Student: The target is thioredoxin from Alphaproteobacteria: MSVTVTDATFQRDVLASQKPVLVDFFTEWCAPCKPLAVSLDELSGEIGDKITIVKVNAEASPNATNKYGVRGFPTMLIFKGGEVAASRSGAMPKNKIREWIEQSI

The starting nanobody, numbered sequentially along its chain, is: QVKLQESGGGLVQPGESLTLSCAVSVRISSFRVMGWYRQAPGKQREMVASIKKSGSTKYLDSVKGRFTVSRDNTKNTVKLQMNSLKPEDTAIYYCNAIRYEPYMVLSYWGQGTQVTVSS

Computed backbone of the complex, before any changes:
Amino acid sequence: MSVTVTDATFQRDVLASQKPVLVDFFTEWCAPCKPLAVSLDELSGEIGDKITIVKVNAEASPNATNKYGVRGFPTMLIFKGGEVAASRSGAMPKNKIREWIEQSI
Amino acid sequence: QVKLQESGGGLVQPGESLTLSCAVSVRISSFRVMGWYRQAPGKQREMVASIKKSGSTKYLDSVKGRFTVSRDNTKNTVKLQMNSLKPEDTAIYYCNAIRYEPYMVLSYWGQGTQVTVSS
């Protein structure tokens, strides 16, 4: 469902995208990242027509993570036209994520 | 403000040893996990060694038996002893620290120190 984007693919898959893109920044040491990722995989199947949902492993891909100042995990950024349009940090329930996405796109 | 500063990198011959040190600006007892990552040119960054607050350690398979991670809560440092160095160990080495919060984790990184093992 959700693809992993790396420093090598970030420009193509996030910044140059025609659709809004939600980027889920995560780390391997992050227990609260796991249920968020499950919720985002489900949402990708439900609203994927309106927004592309991808994930970035911050340990493996430091350049994107550093460029946007992401220090806490999970962190979600919504990009529109190559610019950050919205930001949320910390795990949250699926219904709150959906509401936030709908308000941001 | 949390700052991590690596030192001890350099140019060495195969088979030689280096000790990397990471000085931390706050008490390291506040971090659940600390460790070392490395990134070679054109590669993704990878975990080399980690050490939990409990003292439990993990290592990348290719460095087991050669590298040892340790932490010293009194000196506020984390060290990586690197023995029997090989050309494939050439990379920028980064210190990392993880603090847990209720709904997230905070990750802190140093700026890195270069280790070069001549071929």
């Amino acid at each position: 469902m959700s693809v992993t984007v790396t420093d090598a693919t970030f420009q193509r898959d996030v910044l140059a995208s025609q659709k809004p893109v939600l980027v889920d920044f995560f780390t391997e040491w992050c227990a609260p990242c796991k249920p968020l990722a499950v919720s985002l995989d489900e949402l990708s199947g439900e609203i994927g027509d309106k927004i592309t949902i991808v994930k970035v492993n911050a340990e493996a891909s430091p350049n994107a993570t550093n460029k946007y100042g992401v220090r806490g995990f999970p962190t979600m950024l919504i990009f529109k036209g190559g610019e950050v349009a919205a930001s949320r940090s910390g795990a949250m329930p699926k219904n709150k994520i959906r509401e936030w996405i709908e308000q941001s796109i | 403000q949390v700052k991590l500063q690596e030192s001890g990198g350099g140019l060495v011959q195969p088979g030689e040893s280096l000790t990397l040190s990471c000085a931390v600006s706050v008490r390291i007892s506040s971090f659940r996990v600390m460790g070392w990552y490395r990134q070679a040119p054109g590669k993704q960054r990878e975990m080399v060694a980690s050490i939990k607050k409990s003292g439990s350690t993990k290592y990348l398979d290719s460095v087991k038996g050669r590298f040892t991670v340790s932490r010293d809560n009194t000196k506020n440092t984390v060290k990586l002893q690197m023995n029997s160095l090989k050309p494939e160990d050439t990379a920028i080495y980064y210190c990392n620290a993880i603090r847990y919060e209720p709904y997230m984790v905070l990750s802190y990184w140093g700026q890195g120190t270069q280790v070069t093992v001549s071929s």

Tutor: All structures and binding effects here are computed predictions, not measurements.

Student: What does Y103I/Y108S do to the starting nanobody?

Tutor: It comes out far behind in the prediction. Binder Y103 originally shares a backbone hydrogen bond with target A91, and Y108 rests against target R71. The mutant cannot be placed reliably on the target, so its contacts offer no explanation. The starting design remains the current lead.

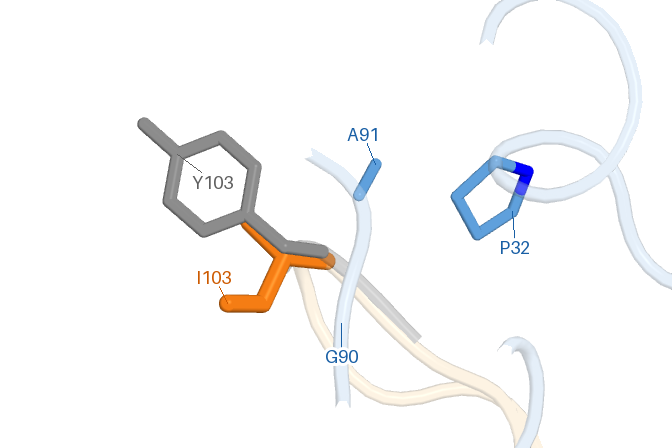
Y103I near target P32, G90 and A91, with the old side chain gray, the new one orange and target residues blue. In every panel, a dashed line is a polar contact in that particular model; the description keeps to bonds found in a majority of the models.

Student: And Y100L/S107K/Y108F?

Tutor: That is expected to reduce affinity sharply. Binder K107 gains a salt bridge to target E59, but L100 lacks the hydroxyl that can bond to the backbone of target W29, and F108 lets go of target R71. Binder V33 and Y37 also lose contacts with W29. These losses seem to outweigh the new charge pair.

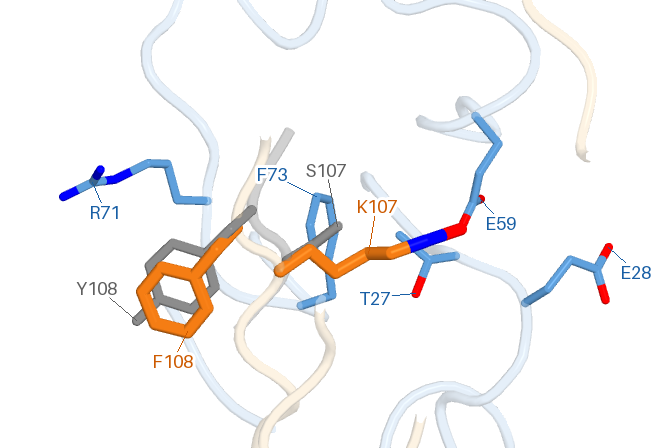
S107K and Y108F with target T27, E59, R71 and F73.

Student: How does V105I/L106R fare?

Tutor: It is predicted to be very damaging. The larger I105 adds contact with target W29 and P32, while R106, like the leucine, only grazes target R71 and G72. Meanwhile, the binder framework loses contacts with target E59 and A60. That loss, or placing a positive charge near R71, may be responsible.

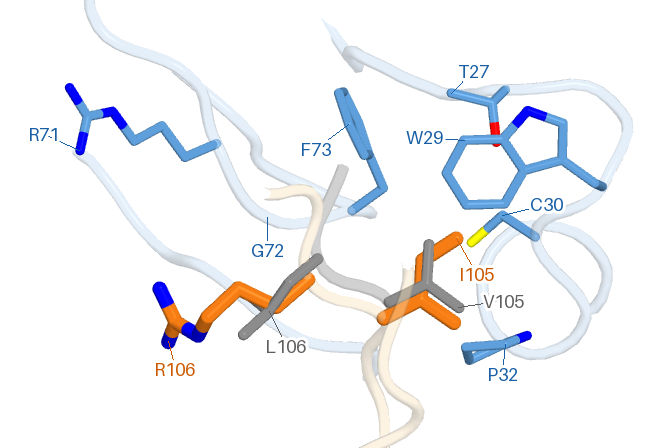
V105I and L106R with target W29, P32, R71 and G72.

Student: What about V33M/M104L/S107Q?

Tutor: This mutant comes out behind in the prediction. L104 extends its packing from target G72 to F73, S89 and G90, and Q107 reaches target W29. However, M33 only brushes the tryptophan that valine sat against, and binder Y37 loses its hydrogen bond to it. Gains on one side may be paid for on the other.

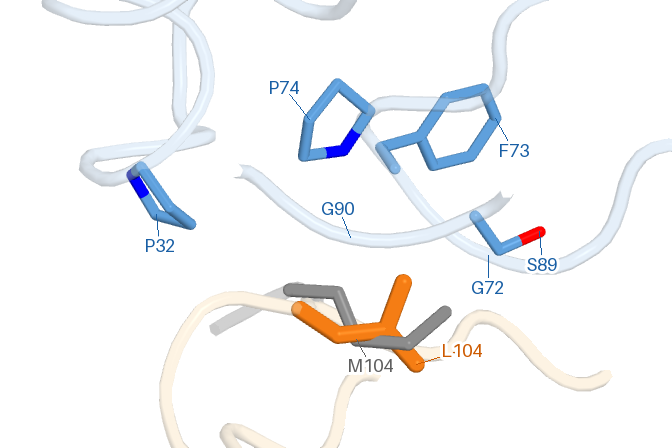
M104L beside target G72, F73, S89 and G90.

Student: What happens with V33L/L106R/S107E?

Tutor: It is expected to reduce affinity. E107 keeps the backbone bond to target R71 but trades target F73 for W29. L33 loses valine's contact with W29, R106 still hardly meets the target, and binder Y37 loses contacts with target W29 and E59. Disturbed packing around the tryptophan is again a plausible cause.

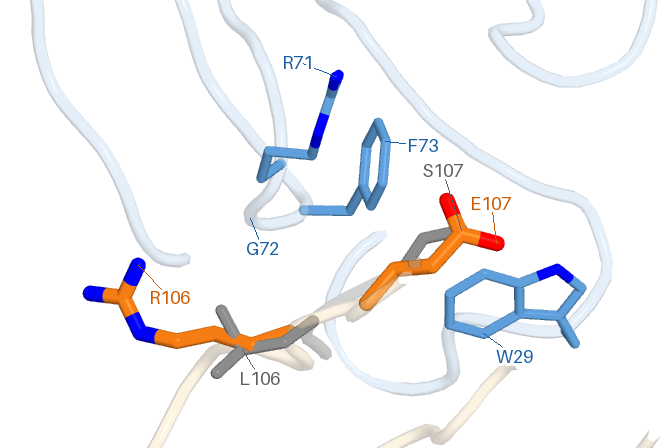
S107E and L106R with target W29, R71, G72 and F73.

Student: And Y100S/L106W?

Tutor: It comes out ahead in the prediction and becomes the current lead. W106 lies against target R71 and G72, which leucine only skimmed. A broad indole ring suits both an arginine side chain and the exposed backbone at a glycine. This probably outweighs losing the bond from binder Y100 to target W29 and the contact of binder Y108 with R71, though neither edit appears alone.

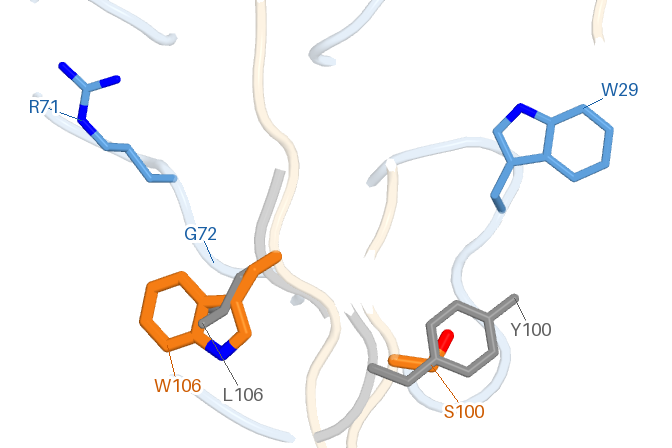
L106W and Y100S with target W29, R71 and G72.

Student: What does V33R/K58E/I98L do on that background?

Tutor: It is expected to enhance affinity, and all three edits join the current lead. R33 and L98 pack against target W29, as their predecessors did, and E58 just reaches it where lysine made no lasting contact. Binder V105 loses its packing against target F73. A better fit around the tryptophan is possible, but the contacts do not clearly explain the gain.

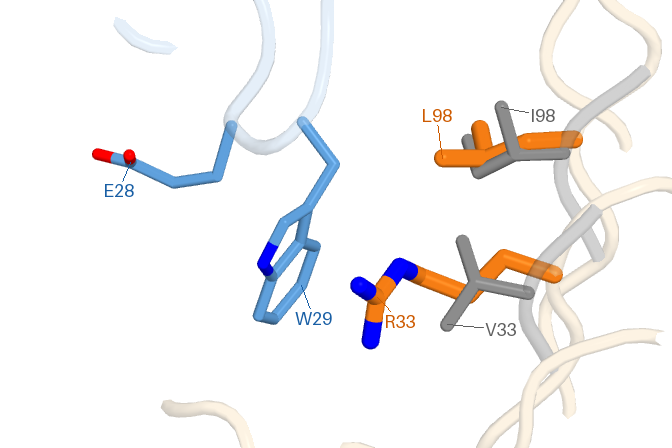
I98L and V33R beside target E28 and W29.

Student: How about M104I/V105T?

Tutor: It is predicted to be tolerated, with essentially no change, so the current lead stays. I104 adds target F73 to the G72, S89 and G90 that methionine now covers. T105 keeps target C30 and the backbone bond to F73 but loses target P32. The edits may offset each other, or both may matter little.

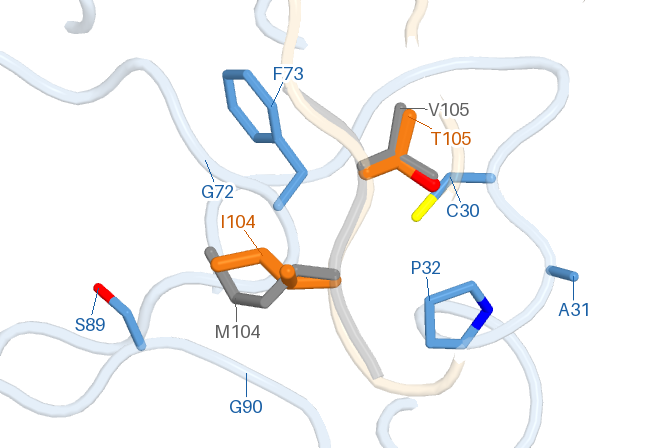
V105T and M104I with target C30, P32, F73 and S89.

Student: And M104Q/V105Q/W106E?

Tutor: The prediction puts it far behind. Q105 gains a hydrogen bond to target T27 and E106 a salt bridge to target R71, but the tryptophan's packing is gone and Q104 only skims the surface around target S89 and G90. Polar groups must shed water to bind, and their new bonds probably cannot repay both that cost and the lost packing.

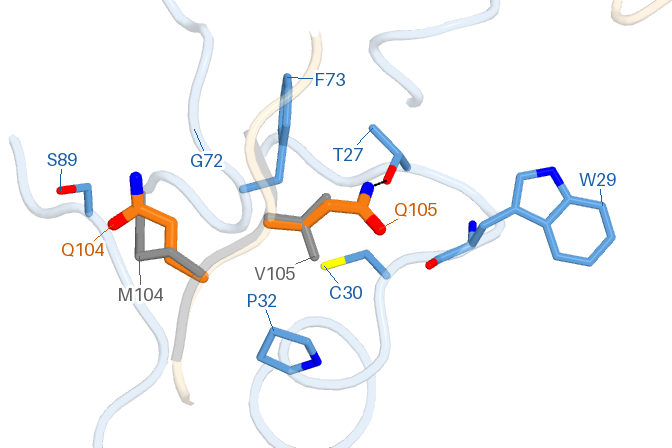
V105Q and M104Q with target T27, C30, F73 and S89.

Student: What does K52S/M104I give?

Tutor: It is predicted to be advantageous and becomes the current lead. I104 again adds target F73, this time with binder V105 intact, and a branched hydrocarbon suits that aromatic neighbor. Neither lysine nor serine at binder position 52 keeps in contact with the target. The isoleucine is thus the more visible explanation, although K52S could act indirectly.

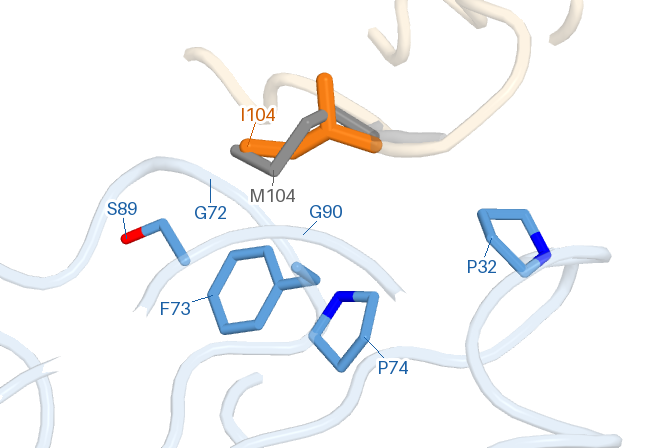
M104I beside target G72, F73, S89 and G90.

Student: What about W106L/S107Q?

Tutor: A large drop in affinity is expected. Q107 keeps serine's contacts with target R71 and F73, but L106 scarcely reaches the R71 and G72 surface that tryptophan covered. The binder shifts, and its Y37 and R45 lose contacts with target E59. This suggests that the large ring helps hold the binder in position.

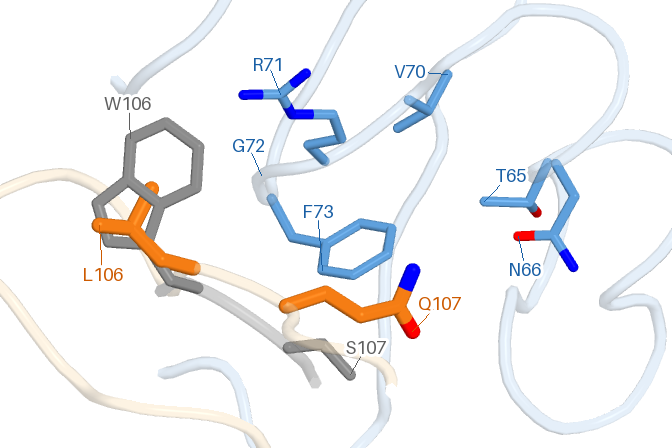
S107Q and W106L with target R71, G72 and F73.

Student: How does R33L/S50F compare?

Tutor: It falls far behind the current lead in the prediction. L33 still packs against target W29, and F50 now presses on that ring where serine only brushed it. Binder R45 loses its hydrogen bond to the backbone of target E59. Crowding near W29 is conceivable, but the contacts do not account well for so large a loss.

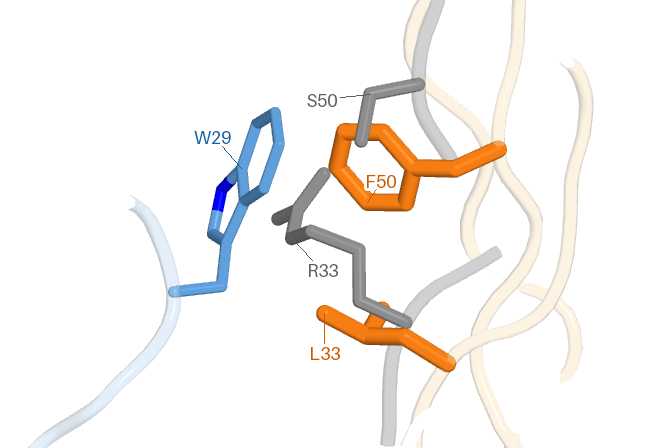
R33L and S50F around target W29.

Student: And I104L/S107I?

Tutor: That mutant is predicted to be damaging. L104 keeps target G72, F73 and S89 but loses G90, while I107 retains serine's contacts and adds target T27. Branching may matter at 104, or bulk may be unwelcome at 107, and this pair cannot separate the two.

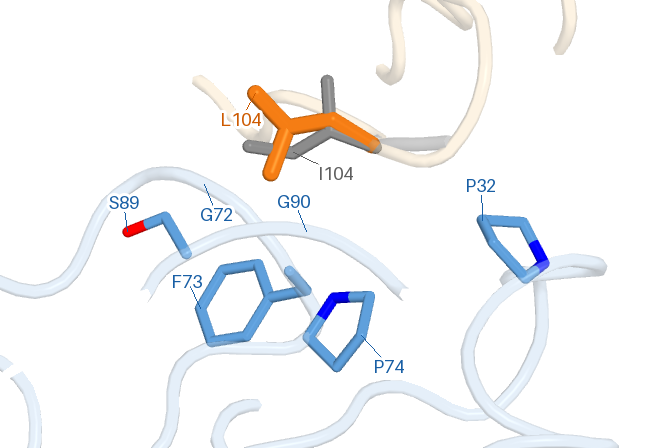
I104L beside target G72, F73, S89 and G90.

Student: What happens with I104M/W106L?

Tutor: Restoring these starting residues is expected to reduce affinity greatly. M104 holds only target G72, giving up F73, S89 and G90, and L106 makes just glancing contact with target R71 and G72. The binder's CDR3 loop appears to depend on the packing these positions supply.

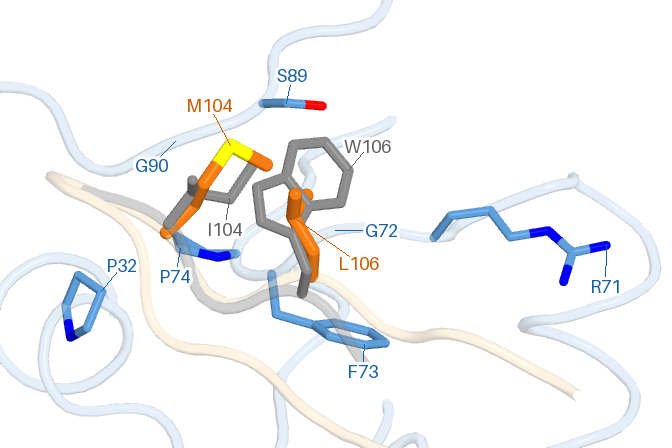
I104M and W106L with target R71, G72, F73, S89 and G90.

Student: What about L98I/W106Y?

Tutor: It comes out behind in the prediction. Y106 still covers target G72 but no longer packs against R71, and I98 only grazes target W29, where leucine sat firmly. The smaller ring may span too little surface, though the looser contact at 98 could also contribute.

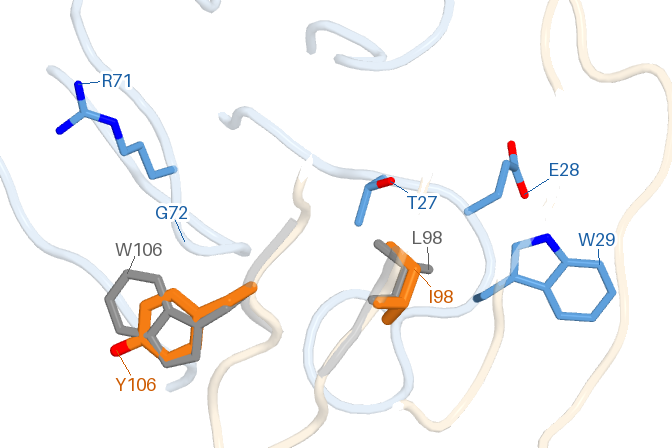
W106Y and L98I with target W29, R71 and G72.

Student: And R33T/I104Q?

Tutor: It is predicted to be highly damaging. The short T33 loses arginine's contact with target W29. Q104 forms a hydrogen bond to target S89 but gives up isoleucine's packing across that patch. As before, a polar bond seems a poor substitute for a close nonpolar fit.

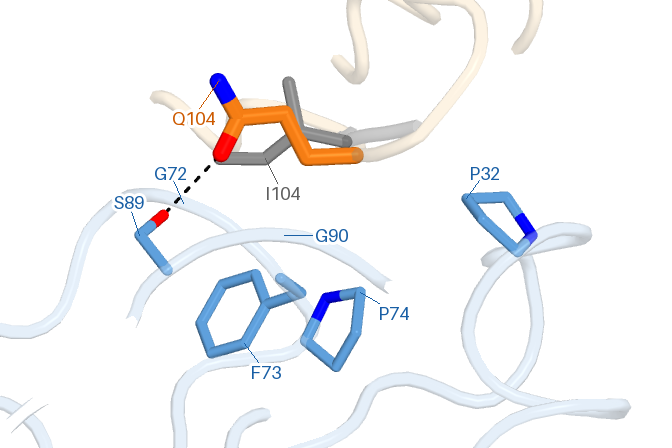
I104Q beside target G72, F73, S89 and G90.

Student: How does R33N/V105D/S107R fare?

Tutor: It lands far behind in the prediction. R107 gains a salt bridge to target E59 and a hydrogen bond to the backbone of target E28, but binder N33 and L98 both lose hold of target W29. D105 keeps valine's contacts, which puts a charge against the nonpolar target C30 and P32, probably at a cost.

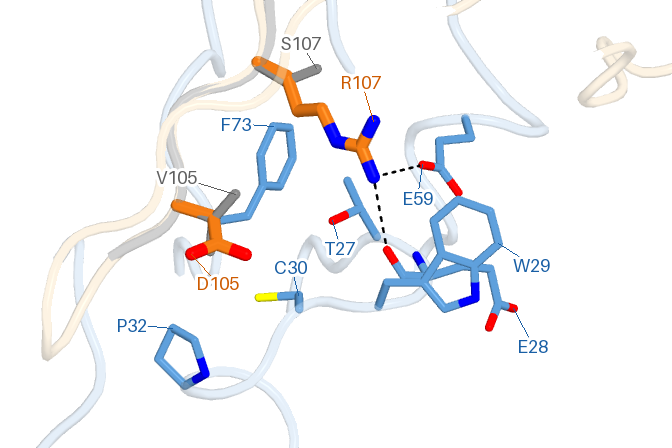
V105D and S107R with target E28, C30, P32 and E59.

Student: Which design is best overall?

Tutor: The current lead, carrying V33R/K52S/K58E/I98L/Y100S/M104I/L106W. It comes out far ahead of the start in the prediction, with a confidently modelled interface. Its sequence is: QVKLQESGGGLVQPGESLTLSCAVSVRISSFRRMGWYRQAPGKQREMVASISKSGSTEYLDSVKGRFTVSRDNTKNTVKLQMNSLKPEDTAIYYCNALRSEPYIVWSYWGQGTQVTVSS

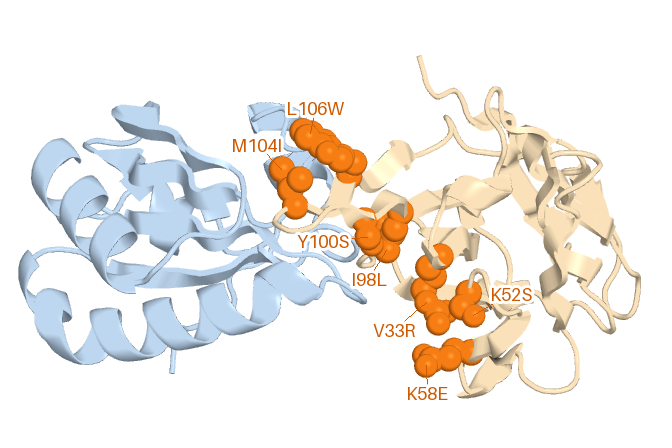
The final complex, with the target pale blue, the binder pale orange and side chains that differ from the start as orange spheres.

Student: So what does this target want from a binder?

Tutor: The predictions favor a CDR3 that pairs backbone to backbone with the target, joining binder Y103, V105 and S107 to target A91, F73 and R71, respectively. Along that stretch, they favor isoleucine at 104 against target G72, F73, S89 and G90, a compact valine at 105 against target C30 and P32, tryptophan at 106 across target R71 and G72, and a small serine at 107.

They also favor surrounding target W29 with side chains that reach it, here binder R33, E58 and L98. In the framework, binder Y37, R45 and W109 hold target E59, and several mutants that fall behind loosen that hold.

The predictions disfavor shrinking 106, enlarging 107, putting short polar residues at 33, and exchanging nonpolar packing at 104 to 106 for hydrogen bonds or salt bridges. Because every mutant combines edits, these preferences for individual positions remain inferences.